# Reading side-chain replacements in a minibinder against lysozyme

The target is lysozyme.

Target sequence: MTDAKLPSLVEVRDNLIPAAARLLPGVAFTPEAKVMLLAIGLQESRFEHRRQIKGPARGFWQFEAGGGTAGVLRHPATSARASQLVSARLERPSTAAVNEALASDDVLACAFARLLLFTDPRPLPALGNPQAAWDYYVRNWRPGKPHRDTWDALYAKALATIRNT

Starting minibinder sequence: DDDFDFSPEASQNQIQFYDKAAELSRMASKGEKASEAEIKRYRELFRKAYDSVKNESVRKELIKRLLYVLGALGQKKAVEGAKKFFGV

Computed backbone of the complex, before any changes:
Amino acid sequence: MTDAKLPSLVEVRDNLIPAAARLLPGVAFTPEAKVMLLAIGLQESRFEHRRQIKGPARGFWQFEAGGGTAGVLRHPATSARASQLVSARLERPSTAAVNEALASDDVLACAFARLLLFTDPRPLPALGNPQAAWDYYVRNWRPGKPHRDTWDALYAKALATIRNT
Amino acid sequence: DDDFDFSPEASQNQIQFYDKAAELSRMASKGEKASEAEIKRYRELFRKAYDSVKNESVRKELIKRLLYVLGALGQKKAVEGAKKFFGV
Repeated sequence: MTDAKLPSLVEVRDNLIPAAARLLPGVAFTPEAKVMLLAIGLQESRFEHRRQIKGPARGFWQFEAGGGTAGVLRHPATSARASQLVSARLERPSTAAVNEALASDDVLACAFARLLLFTDPRPLPALGNPQAAWDYYVRNWRPGKPHRDTWDALYAKALATIRNT
Repeated sequence: DDDFDFSPEASQNQIQFYDKAAELSRMASKGEKASEAEIKRYRELFRKAYDSVKNESVRKELIKRLLYVLGALGQKKAVEGAKKFFGV
């Protein structure tokens, strides 16, 4: 059942995020984007699980087929890139098949998280503003049970990881 | 489903428009000004993306992005003109 080992946060920063960036050459992976990817992944899964128990969410960023996954596949900002990406990595991509693949393909999941952020017209939040980052996260992930009380600590951890402090 | 299956032309036009939009939004967030040429290019890319699709939902999303970025760049007359033209 362990077809992929769990990465440390440093491995997410140094291996996973750069691998996703190579799949998306026209999409900027700025420090602001990287902090959001780390903070959201920590909030959604701690990078410790890829499947919601008895639920539809998949991957470290906890995508759902009818939610963020469909959004990335259908939004005009992301649909062309997302379609090309999933066609290269899956034989018969459907929205459901793509969402399931996010549970076993961390690079694809990270790329989808970056693309979901790209659908938002607003600039990514400035570094060091956990409330602006929270608002941006909630707007795009629309969590059913937003656990604001964990966010500040997880955001600080993500920011420190990017700043190498 | 057909609402989100774009021709290769529409797909390329959307990529170009949204990449430019992201670039200009970053400039605006830093307080930088876009040149007249940059604004003209952005509006050209919008028109290409808009003309290459007929889906109303997609067109509304393109307009939303156009207006947001022009507004962030302080282009008040262009925003007002586009709102009037598109009835928004």

All structures and binding outcomes described here are computed predictions, and none comes from an experiment.

## 1. Binder positions 18 and 65

What happens when the starting design, the first baseline, receives Y18M in helix 1 and R65E in helix 3?

Prediction: The variant ranks far worse. In the baseline, binder Tyr18 rests against target His75, Pro76 and Ala77, while binder Arg65 hydrogen-bonds to the backbone of target Thr119 and touches Pro121. The variant docks differently, with Met18 against target Ala156 and Lys157, and Glu65 forming a salt bridge to that lysine. Losing the ring, reversing the charge, or both may undermine the original site.

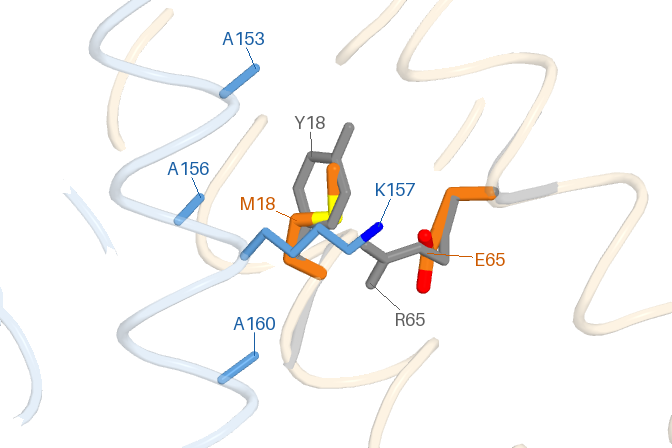
Y18M and R65E near target Ala156 and Lys157, with the old binder laid onto the new pose, old side chains gray, new ones orange and target residues blue. Only one of the repeated predictions is pictured each time, with dashes for its possible hydrogen bonds; the discussion ignores those that don't recur across predictions.

## 2. Binder positions 15, 19, 25 and 68

How do I15V, D19E and S25G in helix 1 fare alongside Y68M in helix 3?

Prediction: They are strongly disfavored by the calculation. In the baseline, Ile15 lies against target Ala80 and Arg81, Asp19 forms a salt bridge with Arg81, and Tyr68 covers target Pro121 and Arg122, a loop that binder Ser25 only grazes. The variant has no reliable placement, so its contacts are unknown. Altered side-chain lengths may spoil the fit, and glycine may loosen the helix.

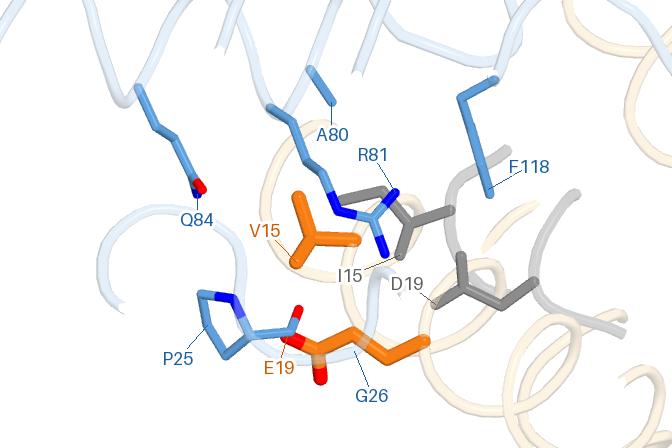
I15V and D19E with target Ala80, Arg81 and Phe118.

## 3. Binder positions 14 and 61

What is the effect of introducing rings through Q14Y in helix 1 and E61H in helix 3?

Prediction: Predicted affinity decreases. Binder Gln14 sits against target Pro76, which the larger Tyr14 hardly reaches. His61 keeps its own Pro76 contact but lacks the hydrogen bond from Glu61 to target His75, suggesting that a carboxylate is the better partner there. Binder Tyr18 also trades target His75 for Phe118, and binder Phe6 meets target Ala80.

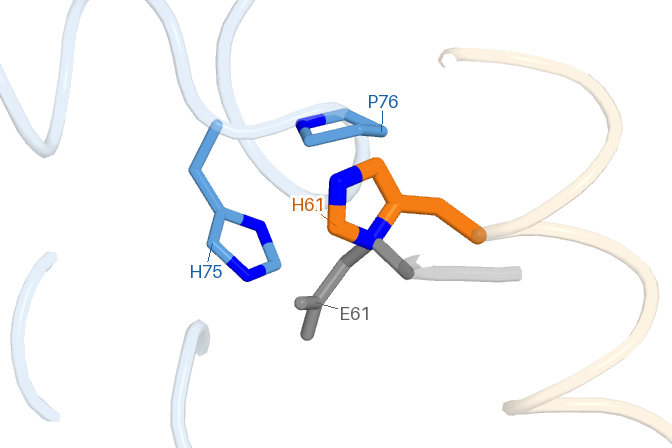
E61H with target His75 and Pro76.

## 4. Binder positions 18 and 57

How does the design respond to Y18F in helix 1 and S57Y in helix 3?

Prediction: The pair is computed to be favorable and becomes the baseline. Phe18 keeps the contacts with target His75, Pro76 and Ala77, so these do not need the tyrosine hydroxyl. Ser57 has no lasting target contact, whereas Tyr57 reaches target Arg74 and His75. That added surface plausibly explains the gain, although neither replacement is tested alone.

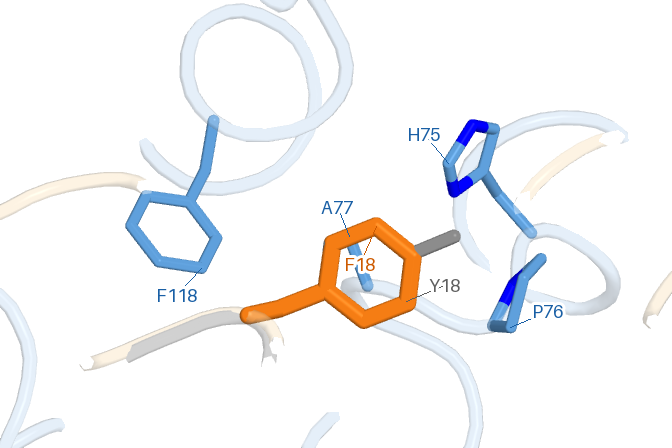
Y18F with target His75, Pro76, Ala77 and Phe118.

## 5. Binder positions 18 and 19

What follows from the neighboring helix 1 replacements F18I and D19N?

Prediction: Predicted affinity decreases sharply. Isoleucine removes the flat ring lying along target His75, Pro76 and Ala77, and asparagine removes the charge that pairs with target Arg81. No dependable bound arrangement emerges, and either loss could be responsible.

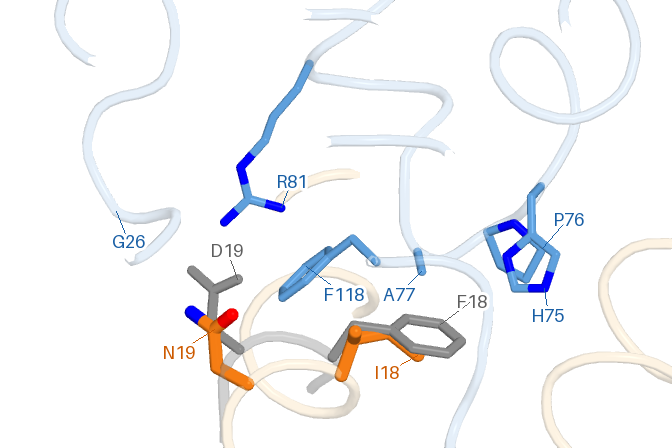
F18I and D19N with target His75, Pro76, Ala77 and Arg81.

## 6. Binder positions 19, 29, 61 and 65

Where does a variant with D19Q and S29A in helix 1, plus E61K and R65Y in helix 3, rank?

Prediction: It ranks far worse than the baseline. Gln19 merely brushes target Gly26 and Arg81, and the salt bridge is gone. Lys61 stays against target His75 and Pro76 but loses the hydrogen bond, while Ala29 touches target Pro123 as serine does.

Tyr65 keeps the contact with target Pro121, adds His75 and hydrogen-bonds to the backbone of Phe118, Thr119 and Asp120. Richer contacts at this position apparently cannot offset the lost interactions and altered charges across the set.

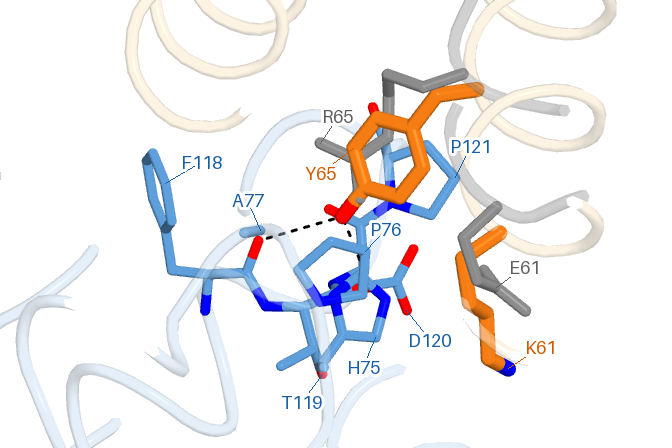
R65Y and E61K with target His75, Pro76 and Phe118 through Pro121.

## 7. Binder positions 14 and 29

What do Q14A and S29D, both in helix 1, do to the design?

Prediction: Together they are predicted to be harmful. The short Ala14 gives up most of the contact between Gln14 and target Pro76, although binder Phe6 now reaches that proline. Asp29 meets target Pro123 just as Ser29 does. The contacts point to position 14 as the likelier cause.

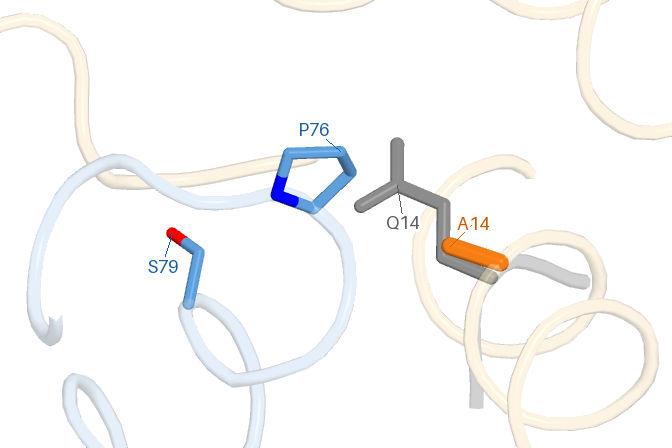
Q14A with target Pro76 and Ser79.

## 8. Binder positions 14 and 15

Does it matter if adjacent helix 1 residues trade places through Q14I and I15Q?

Prediction: The exchange is computed to be unfavorable. Ile14 maintains contact with target Pro76. Gln15 retains target Arg81 but loses Ala80, whose methyl group probably suits a nonpolar neighbor better. Binder Tyr57 also shifts from target Arg74 to Pro76, so the cost may extend beyond helix 1.

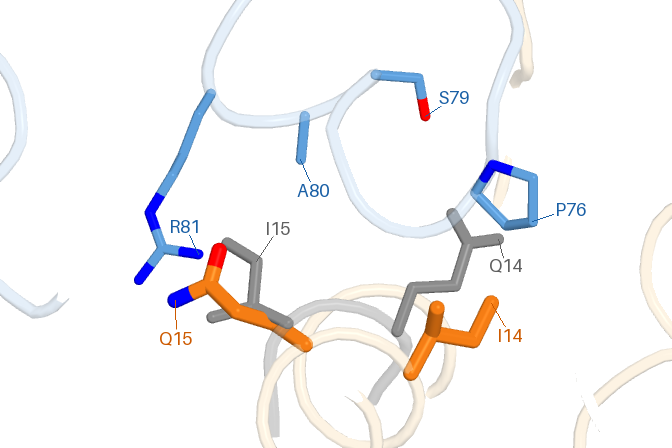
I15Q and Q14I with target Pro76, Ser79, Ala80 and Arg81.

## 9. Binder positions 4, 18, 29 and 65

How does the loop replacement F4M combine with the helical replacements F18Y, S29F and R65L?

Prediction: The calculation strongly disfavors this variant. In the baseline, Phe4 touches target Arg74, Phe18 lies along target His75 through Ala77, and Ser29 meets target Pro123. The variant cannot be placed with confidence. Tyrosine at 18 is compatible with the starting pose, so suspicion falls more on the other replacements. Leucine in particular cannot supply the side-chain hydrogen bond that binder Arg65 gives to the backbone of target Thr119.

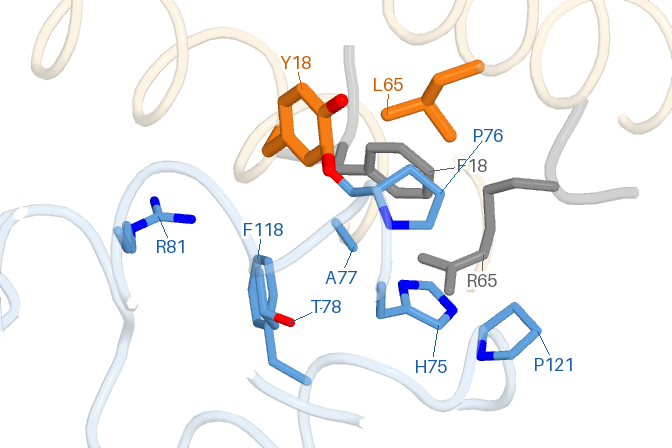
F18Y and R65L with target His75, Pro76, Phe118 and Pro121.

## 10. Binder positions 15 and 18

What if helix 1 becomes more polar through I15Q and F18K?

Prediction: The variant ranks far worse, and its bound position is uncertain. It gives up the nonpolar side chains facing target Ala80 and Arg81 (binder Ile15) and target His75 through Ala77 (binder Phe18). I15Q accompanies a smaller decline in variant 8, which hints that a flexible, charged lysine is a poor substitute for the ring.

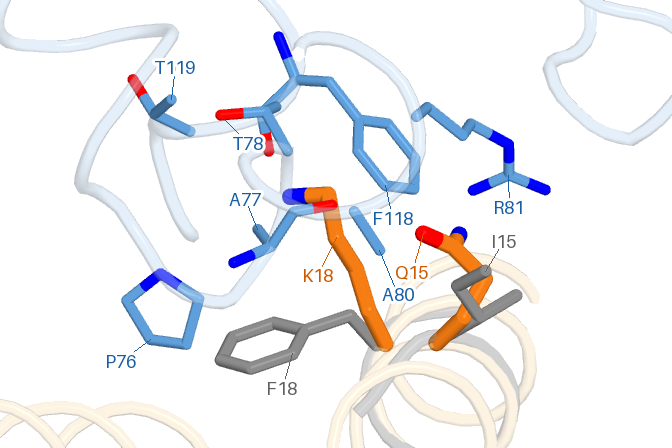
F18K and I15Q near target Pro76, Ala77, Ala80 and Arg81, with the variant laid onto the earlier design's pose.

## 11. Binder positions 4, 14, 20 and 58

What results from F4Q in the loop, Q14N and K20L in helix 1, and V58A in helix 3?

Prediction: Predicted affinity increases, and all four replacements enter the baseline. Gln4 keeps the contact with target Arg74, and the smaller Asn14 and Ala58 both remain against target Pro76. Neither lysine nor leucine at 20 steadily touches the target. Elsewhere, binder Phe6 gains target Pro76 and binder Tyr68 gains target Pro123. Smaller side chains around Pro76 may let the binder settle more snugly, but no single replacement can be credited.

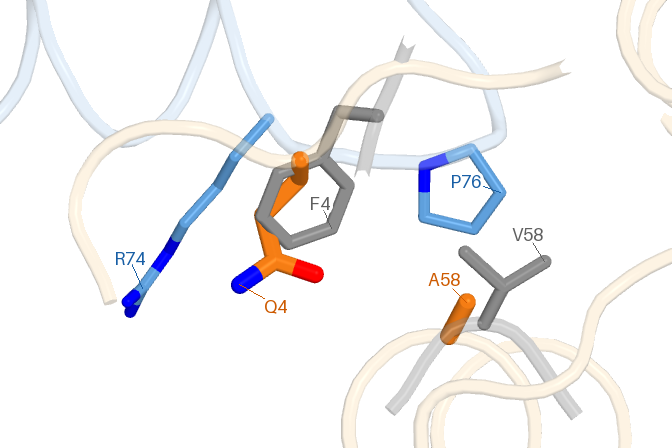
F4Q and V58A with target Arg74 and Pro76.

## 12. Binder positions 4 and 29

How does restoring the loop's phenylalanine with Q4F fare alongside S29D in helix 1?

Prediction: The pair is predicted to be harmless, ranking about the same, and the baseline stays. Phe4 touches target Arg74 as Gln4 does, and Asp29 preserves the contact with target Pro123. Unless their effects cancel, both replacements are tolerated. This also supports Q14A as the likelier liability in variant 7.

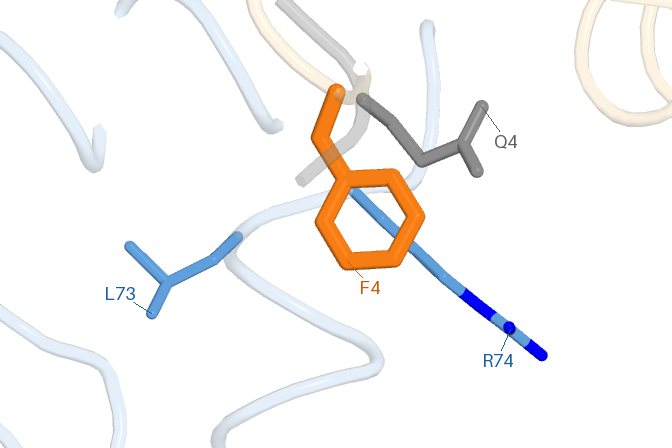
Q4F with target Leu73 and Arg74.

## 13. Binder positions 14, 18, 65 and 68

What comes of N14E and F18R in helix 1 with R65Q and Y68M in helix 3?

Prediction: The set is computed to be highly unfavorable. In the baseline, Asn14 and Phe18 engage the target loop around Pro76. At a second target loop, binder Arg65 hydrogen-bonds to the backbone of the adjoining Phe118 and Thr119, while binder Tyr68 spans Pro121 through Pro123. Disturbing both patches at once may be why no trustworthy complex is obtained.

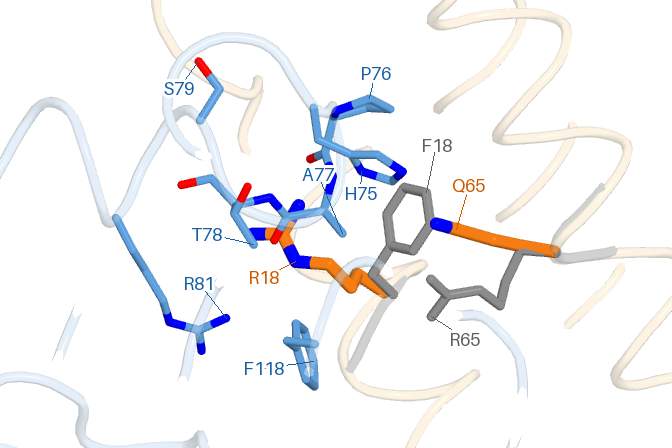
F18R and R65Q near target His75, Pro76, Ala77 and Phe118, with the variant laid onto the earlier design's pose.

## 14. Binder positions 11, 19, 61 and 64

How do S11K and D19L in helix 1 perform with E61K and K64M in helix 3?

Prediction: They are predicted to be very harmful, leaving no well-defined binding mode. Leu19 cannot form the salt bridge with target Arg81, and Lys61 reverses the charge of the residue that hydrogen-bonds to target His75. Binder Ser11 only skims target Ala80, and binder Lys64 touches target Pro121. As in variant 6, losing both acidic side chains is a plausible cause.

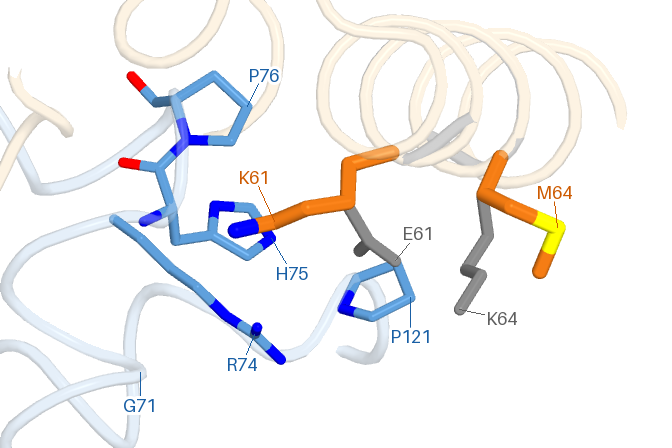
E61K and K64M near target His75, Pro76 and Pro121, with the variant laid onto the earlier design's pose.

## 15. Binder positions 11 and 58

What changes with S11A in helix 1 and A58H in helix 3?

Prediction: The variant ranks worse. Ala11, like serine, scarcely meets target Ala80. His58 keeps the contact with target Pro76 and adds a hydrogen bond to the backbone of target Arg74. Binder Ile15 gains target Arg81, and binder Ser25 hydrogen-bonds to the backbone of target Pro121. However, binder Asn14 loses target Pro76 and binder Tyr68 loses target Pro123. The bulkier histidine may shift the binder at a cost that the new bonds do not repay.

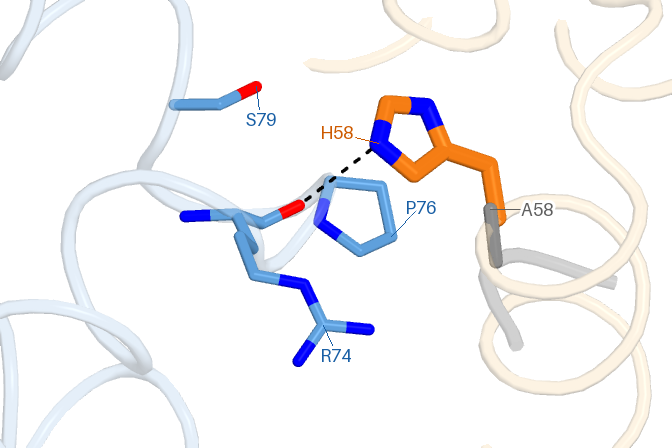
A58H with target Arg74, Pro76 and Ser79.

## The resulting design

The best design is variant 11, which carries F4Q, Q14N, Y18F, K20L, S57Y and V58A. It ranks far better than the start, and its interface is predicted with confidence.

Final sequence: DDDQDFSPEASQNNIQFFDLAAELSRMASKGEKASEAEIKRYRELFRKAYDSVKNEYARKELIKRLLYVLGALGQKKAVEGAKKFFGV

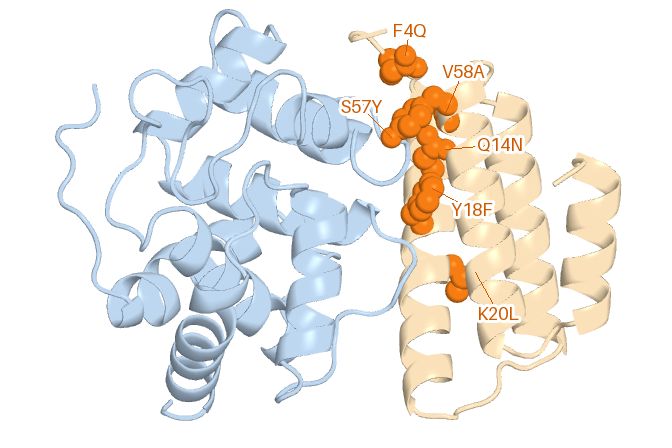
The whole final complex, with the target pale blue, the binder pale orange and side chains that differ from the start as orange spheres.

## What this target wants from a binder

Along target Arg74 through Ala77, the predictions favor aromatic rings at binder positions 18 and 57, with Glu61 hydrogen-bonding to target His75. Around target Pro76 they favor modest side chains: an amide at binder position 14 and alanine at 58. On the adjoining target helix, they favor the binder's nonpolar Ile15 against Ala80 and its acidic Asp19 paired with Arg81.

Along target Phe118 through Pro123, the favored design uses Arg65 to donate hydrogen bonds to the backbone and Tyr68 to cover the proline-containing loop. Binder positions 4 and 29 appear more tolerant.

The predictions disfavor every variant that removes the ring at 18 or replaces binder Ile15, Asp19, Glu61, Arg65 or Tyr68, and extra hydrogen bonds do not guarantee a better rank. Because replacements always come in groups, each of these preferences remains an inference.